# Side-chain changes in a minibinder designed against YbeY

The target is endoribonuclease YbeY from an Anaerolineae bacterium.

Target sequence: MRETKGSEGIEARPPRINVQVAPRFQGAVDEEALRRAAAAALSHEGVEAVAELSVMVTDDETIRELNRHFRGVDAPTDVLAFGTGDEGAFVFAPEELPYLGDVVISYPRARSQAEEMGHSVEDELNLLVVHGVLHLLGYDDQEEAEARRMREKEEAILRLL

Starting binder sequence: MSRRERLEREAKRDIKEDIERAEGFIKDVLKAIAEEADGLSLEELAEKLELLVQVPGFLLEHLVRKARNAARRVAAVQ

Here is the predicted structure of the unmutated complex.
């Protein structure tokens, strides 16, 4: 009988993904699906240490006010990412739980975009979560080449769900 | 000024700016709810106030975690 080589028991710990959904939308949002989407993005991007991030699903009025106060843009948006200023450059010690930041999503805008695109709201919410997490990891979509690279990563991640 | 002191000062400045933004956000949302109240049913008012429980808590947790990240970075300076 052949012995399997022992390993250190370095076990993949799941990321800590905190999800909050505004009460009026709780019946319409699958929180576990959002956790899976965020975790898939982290895993695809090679985030192996235990990491923490939050996802909030809210309304247009709230996200507009957040956008105005934190980004100086008085307009609704589908997703905001609140990073720590260390995206992509910070090396975490293995025993630490790095906080990557927060993703805020407008449910009404996600619903409207899903209808326009011809797919489910759940598909759209997964896309927005992945998009926000990639921003927390330092990806940017302001330049065409960077936006194309980011879309390619989004598509790859979404196929794993 | 040492490198550690510089990092700490920069982190505190960034967090103070976020506190001011959070204060402005909470203040404006509270003001809007108060101005709309006479036009809302009590259930509608309760729903708007419930957002104030969730969203300020979310922002405060963000600030706490950001400060803890910064403290770790400062402590790691050799």
């Amino acid at each position: 009988m052949r012995e399997t080589k022992g390993s250190e028991g370095i076990e993949a710990r799941p990321p800590r993904i905190n999800v909050q959904v505004a009460p009026r939308f709780q019946g319409a949002v699958d929180e576990e699906a959002l956790r899976r989407a965020a975790a898939a993005a982290l895993s695809h991007e090679g985030v192996e240490a235990v990491a923490e991030l939050s996802v909030m699903v809210t309304d247009d009025e709230t996200i507009r006010e957040l956008n105005r106060h934190f980004r100086g843009v008085d307009a609704p948006t589908d997703v905001l990412a609140f990073g720590t200023g260390d995206e992509g450059a910070f090396v975490f010690a293995p025993e630490e739980l790095p906080y990557l930041g927060d993703v805020v999503i407008s449910y009404p805008r996600a619903r409207s975009q899903a209808e326009e695109m011809g797919h489910s709201v759940e598909d759209e919410l997964n896309l927005l979560v992945v998009h926000g997490v990639l921003h927390l990891l330092g990806y940017d979509d302001q330049e065409e080449a960077e936006a194309r690279r980011m879309r390619e990563k989004e598509e790859a991640i979404l196929r794993l769900l | 000024m040492s490198r550690r002191e510089r990092l700490e000062r920069e982190a505190k400045r960034d967090i103070k700016e976020d506190i001011e933004r959070a204060e402005g956000f909470i203040k404006d949302v509270l003001k809007a709810i108060a101005e709309e109240a006479d036009g809302l049913s009590l259930e509608e008012l309760a729903e708007k106030l419930e957002l104030l429980v969730q969203v300020p808590g979310f922002l405060l947790e963000h600030l706490v975690r950001k400060a803890r990240n910064a403290a770790r970075r400062v402590a790691a300076v050799q």

All structures described here, and all gains, losses and neutral effects, are computational estimates rather than measurements.

## Helix 1 and neighbouring positions

The first trial changes the binder by Phe25→Arg/Arg72→Ile, and the prediction places it about level with the starting design, which remains the current lead. Phe25, in helix 1, rests against Glu65, Leu66 and His69 of a target helix. Arginine gives up Leu66 and forms a salt bridge with Glu65, but also approaches the target's like-charged Arg68. In helix 2, Ile72 meets target Glu96, which Arg72 only grazes. The binder shifts on the target, so gains and losses may be cancelling.

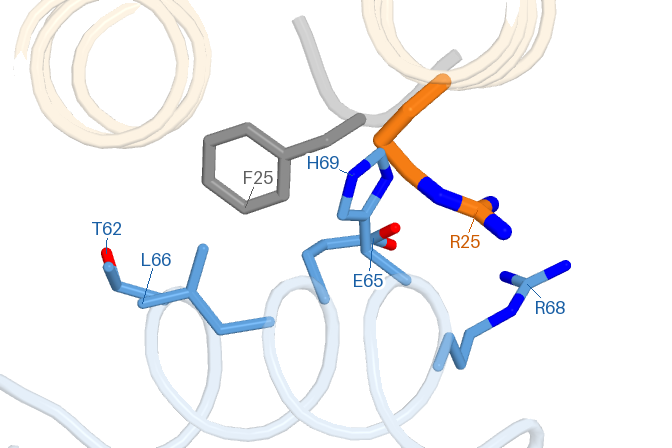
Phe25→Arg beside target Glu65, Leu66, Arg68 and His69, with the old side chain gray, the new one orange and target residues blue. The close-ups each come from a single predicted structure, whose polar contacts are dashed; the text goes by what most predictions agree on, which may be fewer bonds.

Assuming the binder acquires Asp28→Met/Leu51→Gly, the complex is expected to be far less stable. Asp28, in helix 1, forms a salt bridge with target Arg68 and a hydrogen bond with His69, and methionine can replace neither. Leu51 hardly reaches the target, but glycine tends to weaken helices and could loosen helix 2. The variant cannot be placed reliably, and either change may be responsible.

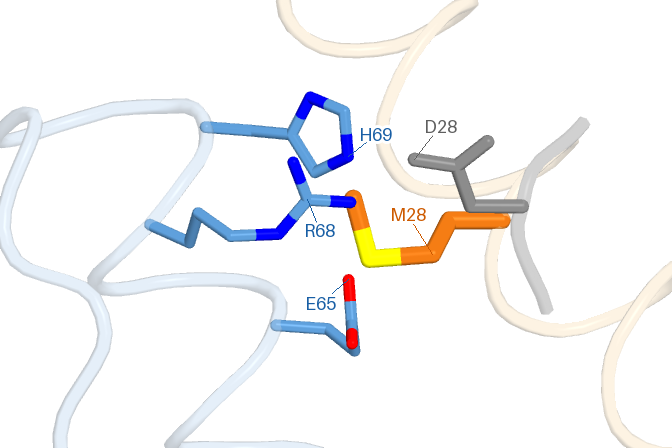
Asp28→Met laid onto the earlier design's pose, with target Glu65, Arg68 and His69.

For Leu30→Ala, the computed verdict is stabilizing for binding, and this variant becomes the current lead. Neither side chain at this helix 1 position holds a lasting contact with the target. In helix 2, however, Gln54 now reaches target Met56, and Phe58 reaches target Val55. The effect seems indirect, perhaps a small adjustment in how the binder's helices sit together.

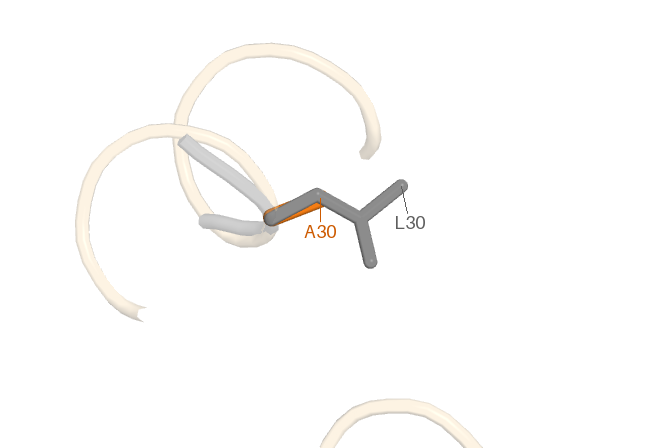
Leu30→Ala, with no target residue close enough to be drawn.

## Helix 2 and the target's strands and loops

The pair Gln54→Lys/Arg65→Phe is classed as reducing predicted affinity. Binder Gln54 hydrogen-bonds to the backbone of target Val21, whereas lysine only skims that strand. Binder Arg65 forms a salt bridge with target Glu52 and a hydrogen bond with Ser54 while lying against Tyr99. Phenylalanine keeps only the Tyr99 contact. Both changes remove polar pairings, which plausibly explains the decline, although their shares cannot be separated.

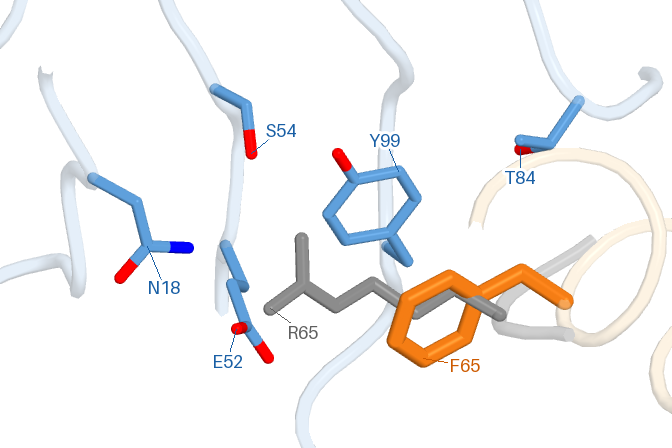
Arg65→Phe near target Glu52, Ser54 and Tyr99.

With Phe25→Leu/Glu61→Met, predicted affinity is essentially unchanged, and the lead stands. Leucine covers the same target residues as phenylalanine, namely Glu65, Leu66 and His69, so an aromatic ring appears unnecessary here. Binder Glu61, in helix 2, only brushes target Gln20, and methionine finds no stable partner.

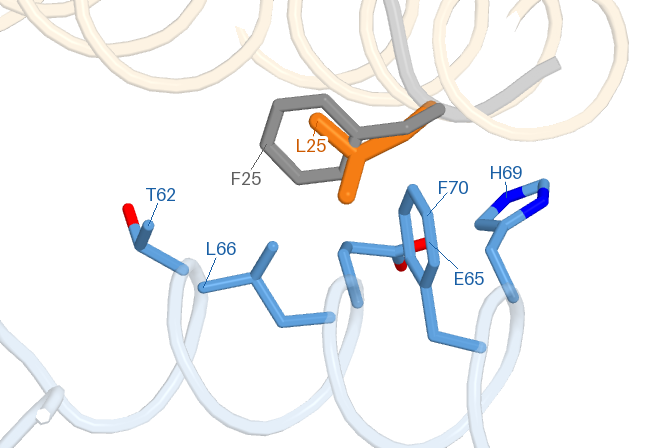
Phe25→Leu beside target Glu65, Leu66, His69 and Phe70.

The calculation puts Leu59→Met on a par with the current lead, which is retained. Both side chains extend from helix 2 onto Leu66 and Phe70, a nonpolar patch on the target helix. Methionine is similar to leucine in size and hydrophobicity, which probably lets it serve the same purpose.

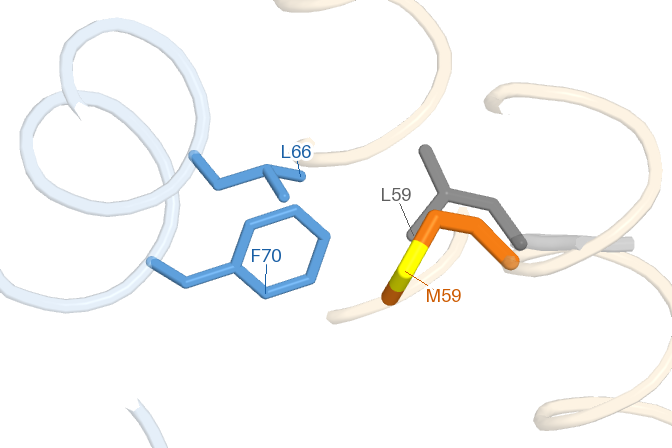
Leu59→Met with target Leu66 and Phe70.

If the binder takes His62→Glu, the modelled complex becomes much less stable. His62, in helix 2, lies against target Phe82 and Asp102 and hydrogen-bonds to Tyr99 and Asp102. Glutamate loses these bonds and the Phe82 contact, and sets its own carboxylate beside that of Asp102. Because this change is made alone, the loss belongs to position 62, most likely through charge repulsion and the missing hydrogen bonds.

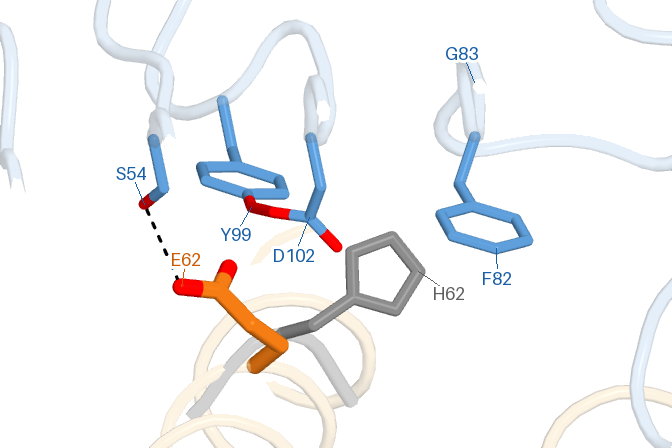
His62→Glu near target Phe82, Tyr99 and Asp102.

The verdict on Arg65→Lys/Lys66→Met is neutral for predicted binding, and neither change is kept. Lys65 preserves the salt bridge with target Glu52 and the contact with Tyr99, though not the hydrogen bond to Ser54. Met66 leaves target Thr84 and only grazes Tyr99. Set beside the phenylalanine variant, this suggests that positive charge matters more at binder position 65 than arginine's particular shape.

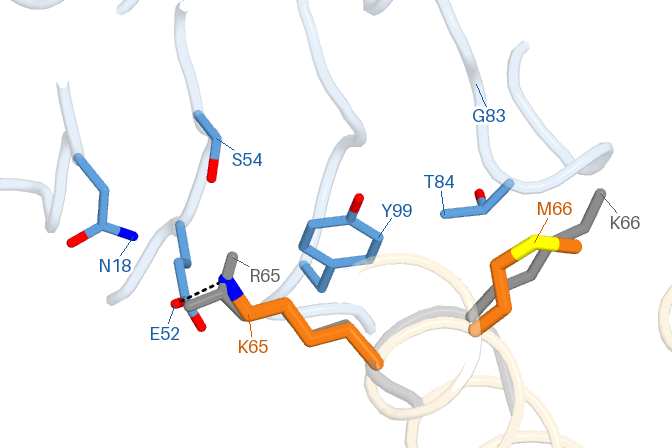
Arg65→Lys/Lys66→Met near target Glu52, Ser54, Thr84 and Tyr99.

Gln54→Arg/Phe58→Tyr falls in the affinity-reducing class, by a large predicted margin. Like lysine before it, Arg54 loses the hydrogen bond to the backbone of target Val21. Binder Phe58 lies across the target's strands, touching Ser54, Val55, Met56, Asp102 and Val104. Tyrosine retains only Met56 of these and instead meets Thr58, Thr62 and Leu66. Its hydroxyl may be hard to accommodate in the original site, but the accompanying change prevents a firm attribution.

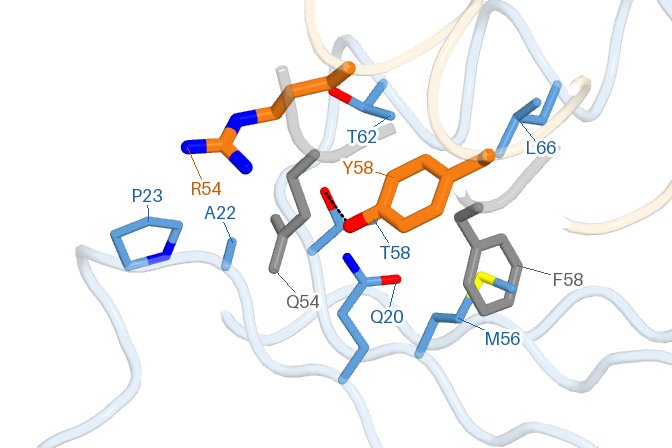
Gln54→Arg/Phe58→Tyr near target Pro23, Met56, Thr58, Thr62 and Leu66.

His62→Arg is annotated as neutral for predicted affinity, so histidine stays. Arginine forms a salt bridge with target Asp102, hydrogen-bonds to the backbone of Phe82 and Gly83, and touches Phe70. These interactions apparently make up for those of histidine. Together with the glutamate result, they suggest that the site wants a hydrogen-bond donor compatible with the negative charge of Asp102.

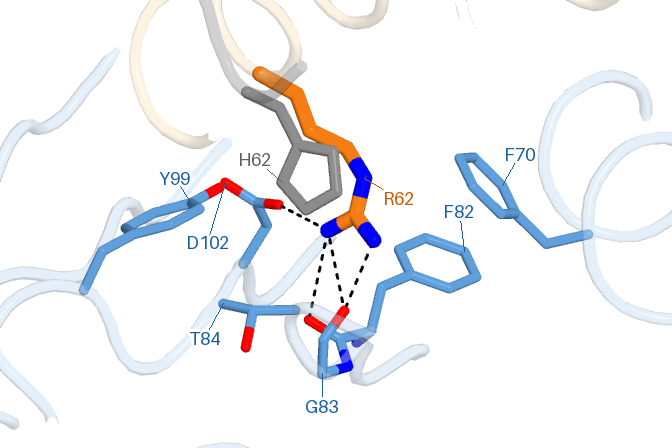
His62→Arg near target Phe70, Phe82, Gly83 and Asp102.

Modelling places Val55→Ile/Arg73→Asn below the current lead. Binder Ile55 touches target Met56 and Thr62 just as valine does. Further along helix 2, Arg73 forms a salt bridge with Asp86 in a target loop, which asparagine reduces to a hydrogen bond. The lost charge pair is the more visible explanation, although a cost from the bulkier isoleucine cannot be excluded.

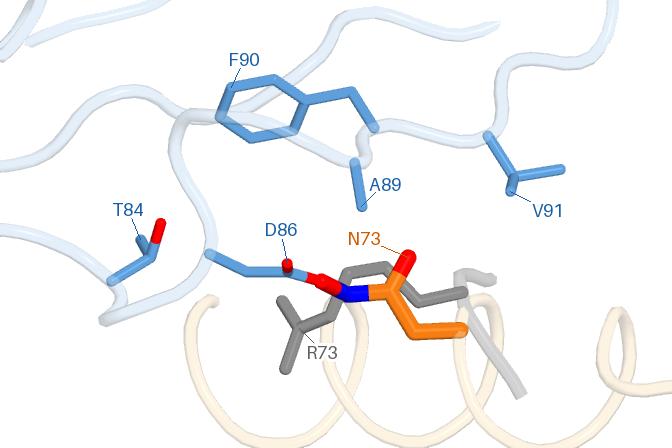
Arg73→Asn near target Thr84 and Asp86.

## The target helix and surrounding contacts

Should the binder acquire Arg21→Met/Phe25→Val, the complex is expected to be about as stable as before, and the lead is unchanged. Met21 rests on target His69 and Phe70 as arginine does, suggesting that this helix 1 contact depends on the side chain's length more than its charge. Val25 keeps phenylalanine's partners and adds Phe70, a further sign that position 25 is permissive.

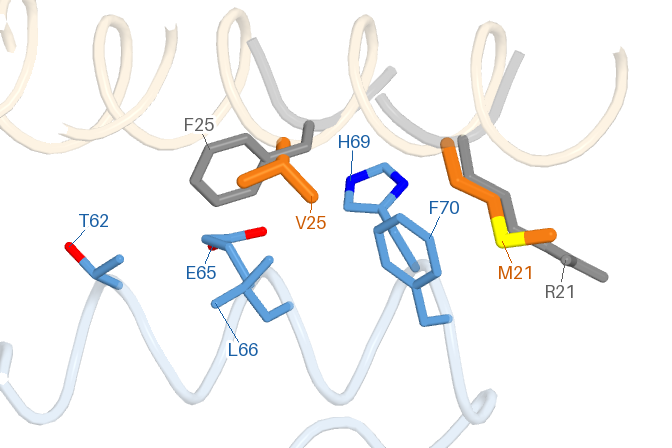
Arg21→Met/Phe25→Val beside target Glu65, Leu66, His69 and Phe70.

Ala32→Lys/Arg65→Lys is judged stabilizing in the prediction, and both changes enter the current lead. Ala32, in helix 1, has no persistent partner, whereas lysine reaches target Glu65 to form a salt bridge. Binder Lys65 again keeps target Glu52 and Tyr99. The new charge pair is a plausible source of the gain, since Lys65 was earlier part of a neutral variant, but neither change is tested alone.

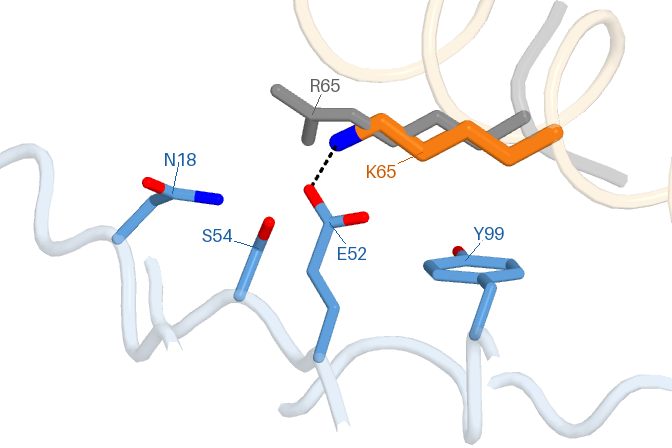
Arg65→Lys near target Glu52, Ser54 and Tyr99.

The combination Leu59→Lys/Lys66→Glu is classed as sharply lowering predicted affinity. Lys59 still touches target Leu66 and Phe70 and even forms a salt bridge with Asp102, but binder His62 loses its hydrogen bond to Tyr99. Glu66 largely withdraws from target Thr84. Burying a charge on a nonpolar patch may cost more than the bridge returns, and the added carboxylate may also suit this acidic target surface poorly.

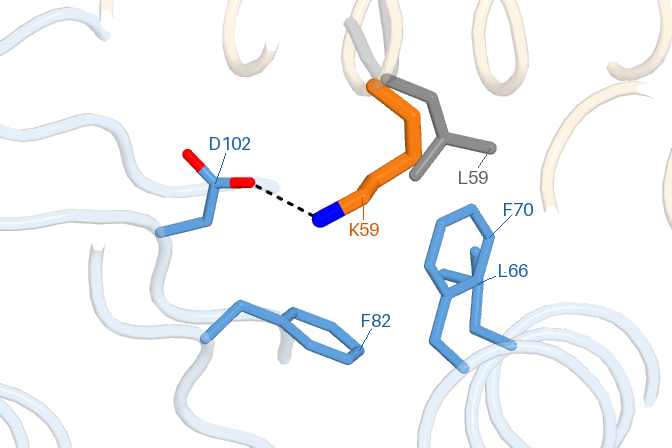
Leu59→Lys with target Leu66, Phe70, Phe82 and Asp102.

Arg3→Glu/Val55→Ala proves neutral for computed affinity and is not adopted. Binder position 3, early in helix 1, does not engage the target with either charge. Ala55 keeps target Met56 but loses Thr62, which binder Phe25 now touches. Position 55 therefore appears to tolerate a smaller side chain.

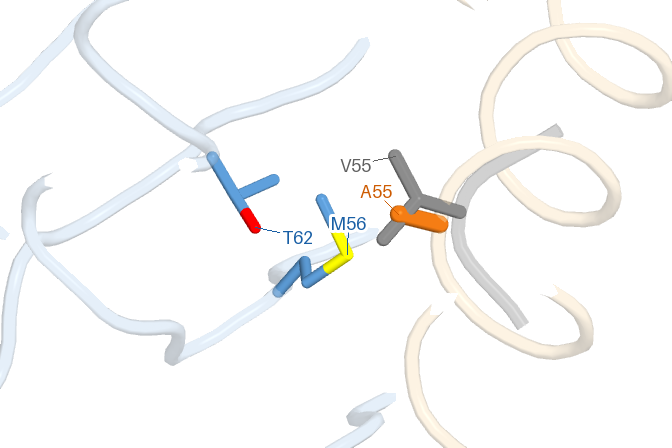
Val55→Ala with target Met56 and Thr62.

The prediction sets Leu51→Ile/Leu59→Asn far below the current lead. No trustworthy arrangement of the complex emerges, so the new contacts are unknown. Asparagine would replace the nonpolar group facing target Leu66 and Phe70 with a short polar one, and the results with methionine and lysine are consistent with a need for hydrophobicity there. However, both variants that alter binder Leu51 fare very poorly, so that residue may matter more than its slight contacts imply.

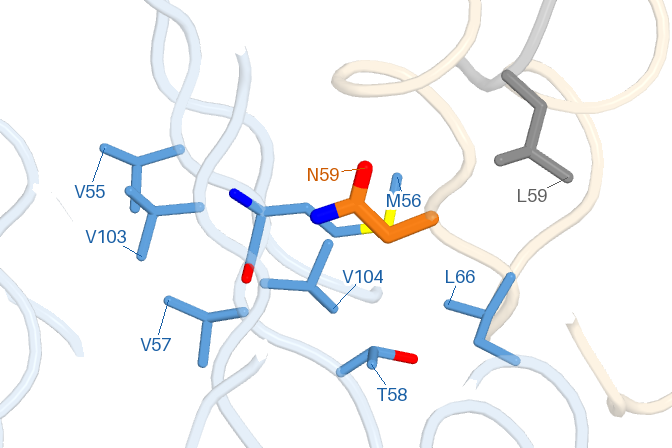
Leu59→Asn laid onto the earlier design's pose, near target Met56, Leu66 and Val104.

## The margins of the interface

Given Ala11→Lys, the complex is predicted to remain about equally stable, and alanine is retained. Lysine reaches from a previously unengaged helix 1 position to form a salt bridge with target Asp86. Meanwhile, the bridge between binder Lys32 and target Glu65 disappears. The two may offset each other, or such exposed pairs may simply contribute little.

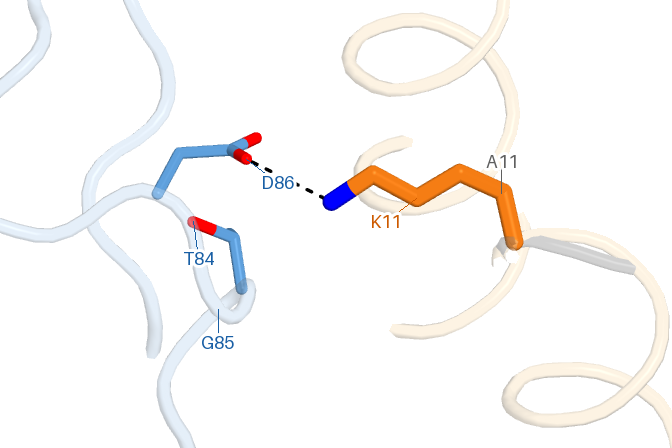
Ala11→Lys near target Thr84, Gly85 and Asp86.

For Ala46→Glu/Pro56→Ala, the modelled effect on binding is stabilizing, and the variant becomes the current lead. Neither helix 2 position maintains contact with the target before or after. Some contacts elsewhere even lapse, including the bridge from binder Lys32 to target Glu65, so the interface does not explain the gain. Proline lacks the backbone NH needed for helical hydrogen bonding, and replacing it may steady helix 2, though Glu46 could also contribute.

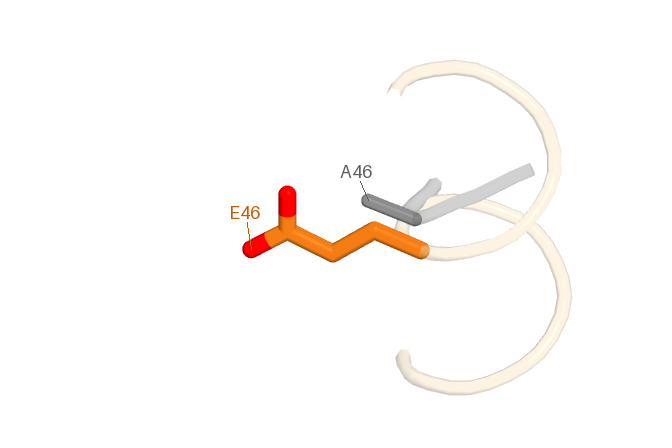
Ala46→Glu, with no target residue close enough to be drawn.

## The assembled interface

The best design overall carries Leu30→Ala/Ala32→Lys/Ala46→Glu/Pro56→Ala/Arg65→Lys and is predicted to bind far better than the starting design. Its interface is modelled with confidence, with binder Lys32 now paired with target Glu61.

Final binder sequence: MSRRERLEREAKRDIKEDIERAEGFIKDVAKKIAEEADGLSLEELEEKLELLVQVAGFLLEHLVKKARNAARRVAAVQ

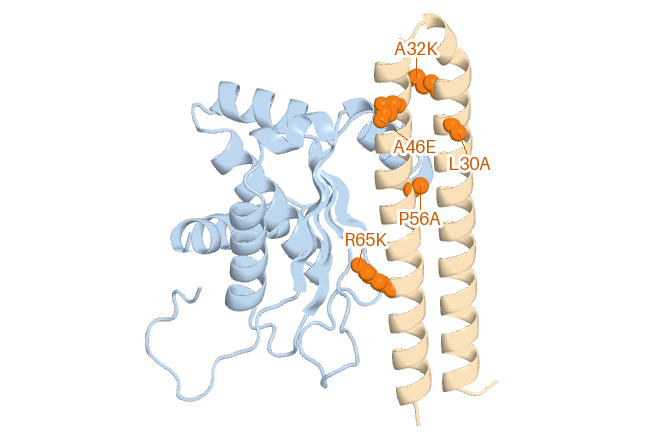
The whole final complex, with the target pale blue, the binder pale orange and side chains that differ from the start shown as orange spheres.

The predictions favor a nonpolar centre on binder helix 2: phenylalanine at 58 over target Met56 and Val104, and leucine or methionine at 59 against target Leu66 and Phe70. Beside it, binder position 62 needs a donor, histidine or arginine, for target Asp102. Positive side chains at binder positions 65 and 73 suit target Glu52 and Asp86, and glutamine at 54 suits the backbone of target Val21. On helix 1, the favored design keeps Asp28 for target Arg68 and His69 and offers Lys32 to nearby glutamates, while positions 21 and 25 accept other side chains that still cover the target helix.

The clearest thing to avoid is an acidic residue at binder position 62. Paired changes also argue, less decisively, against polar or charged residues at 59, tyrosine at 58, basic residues at 54, and replacing Asp28 or Leu51. An extra salt bridge does not by itself ensure a predicted gain, whereas changes away from the contact surface can bring one, as with alanine at 30 and with glutamate at 46 combined with alanine at 56.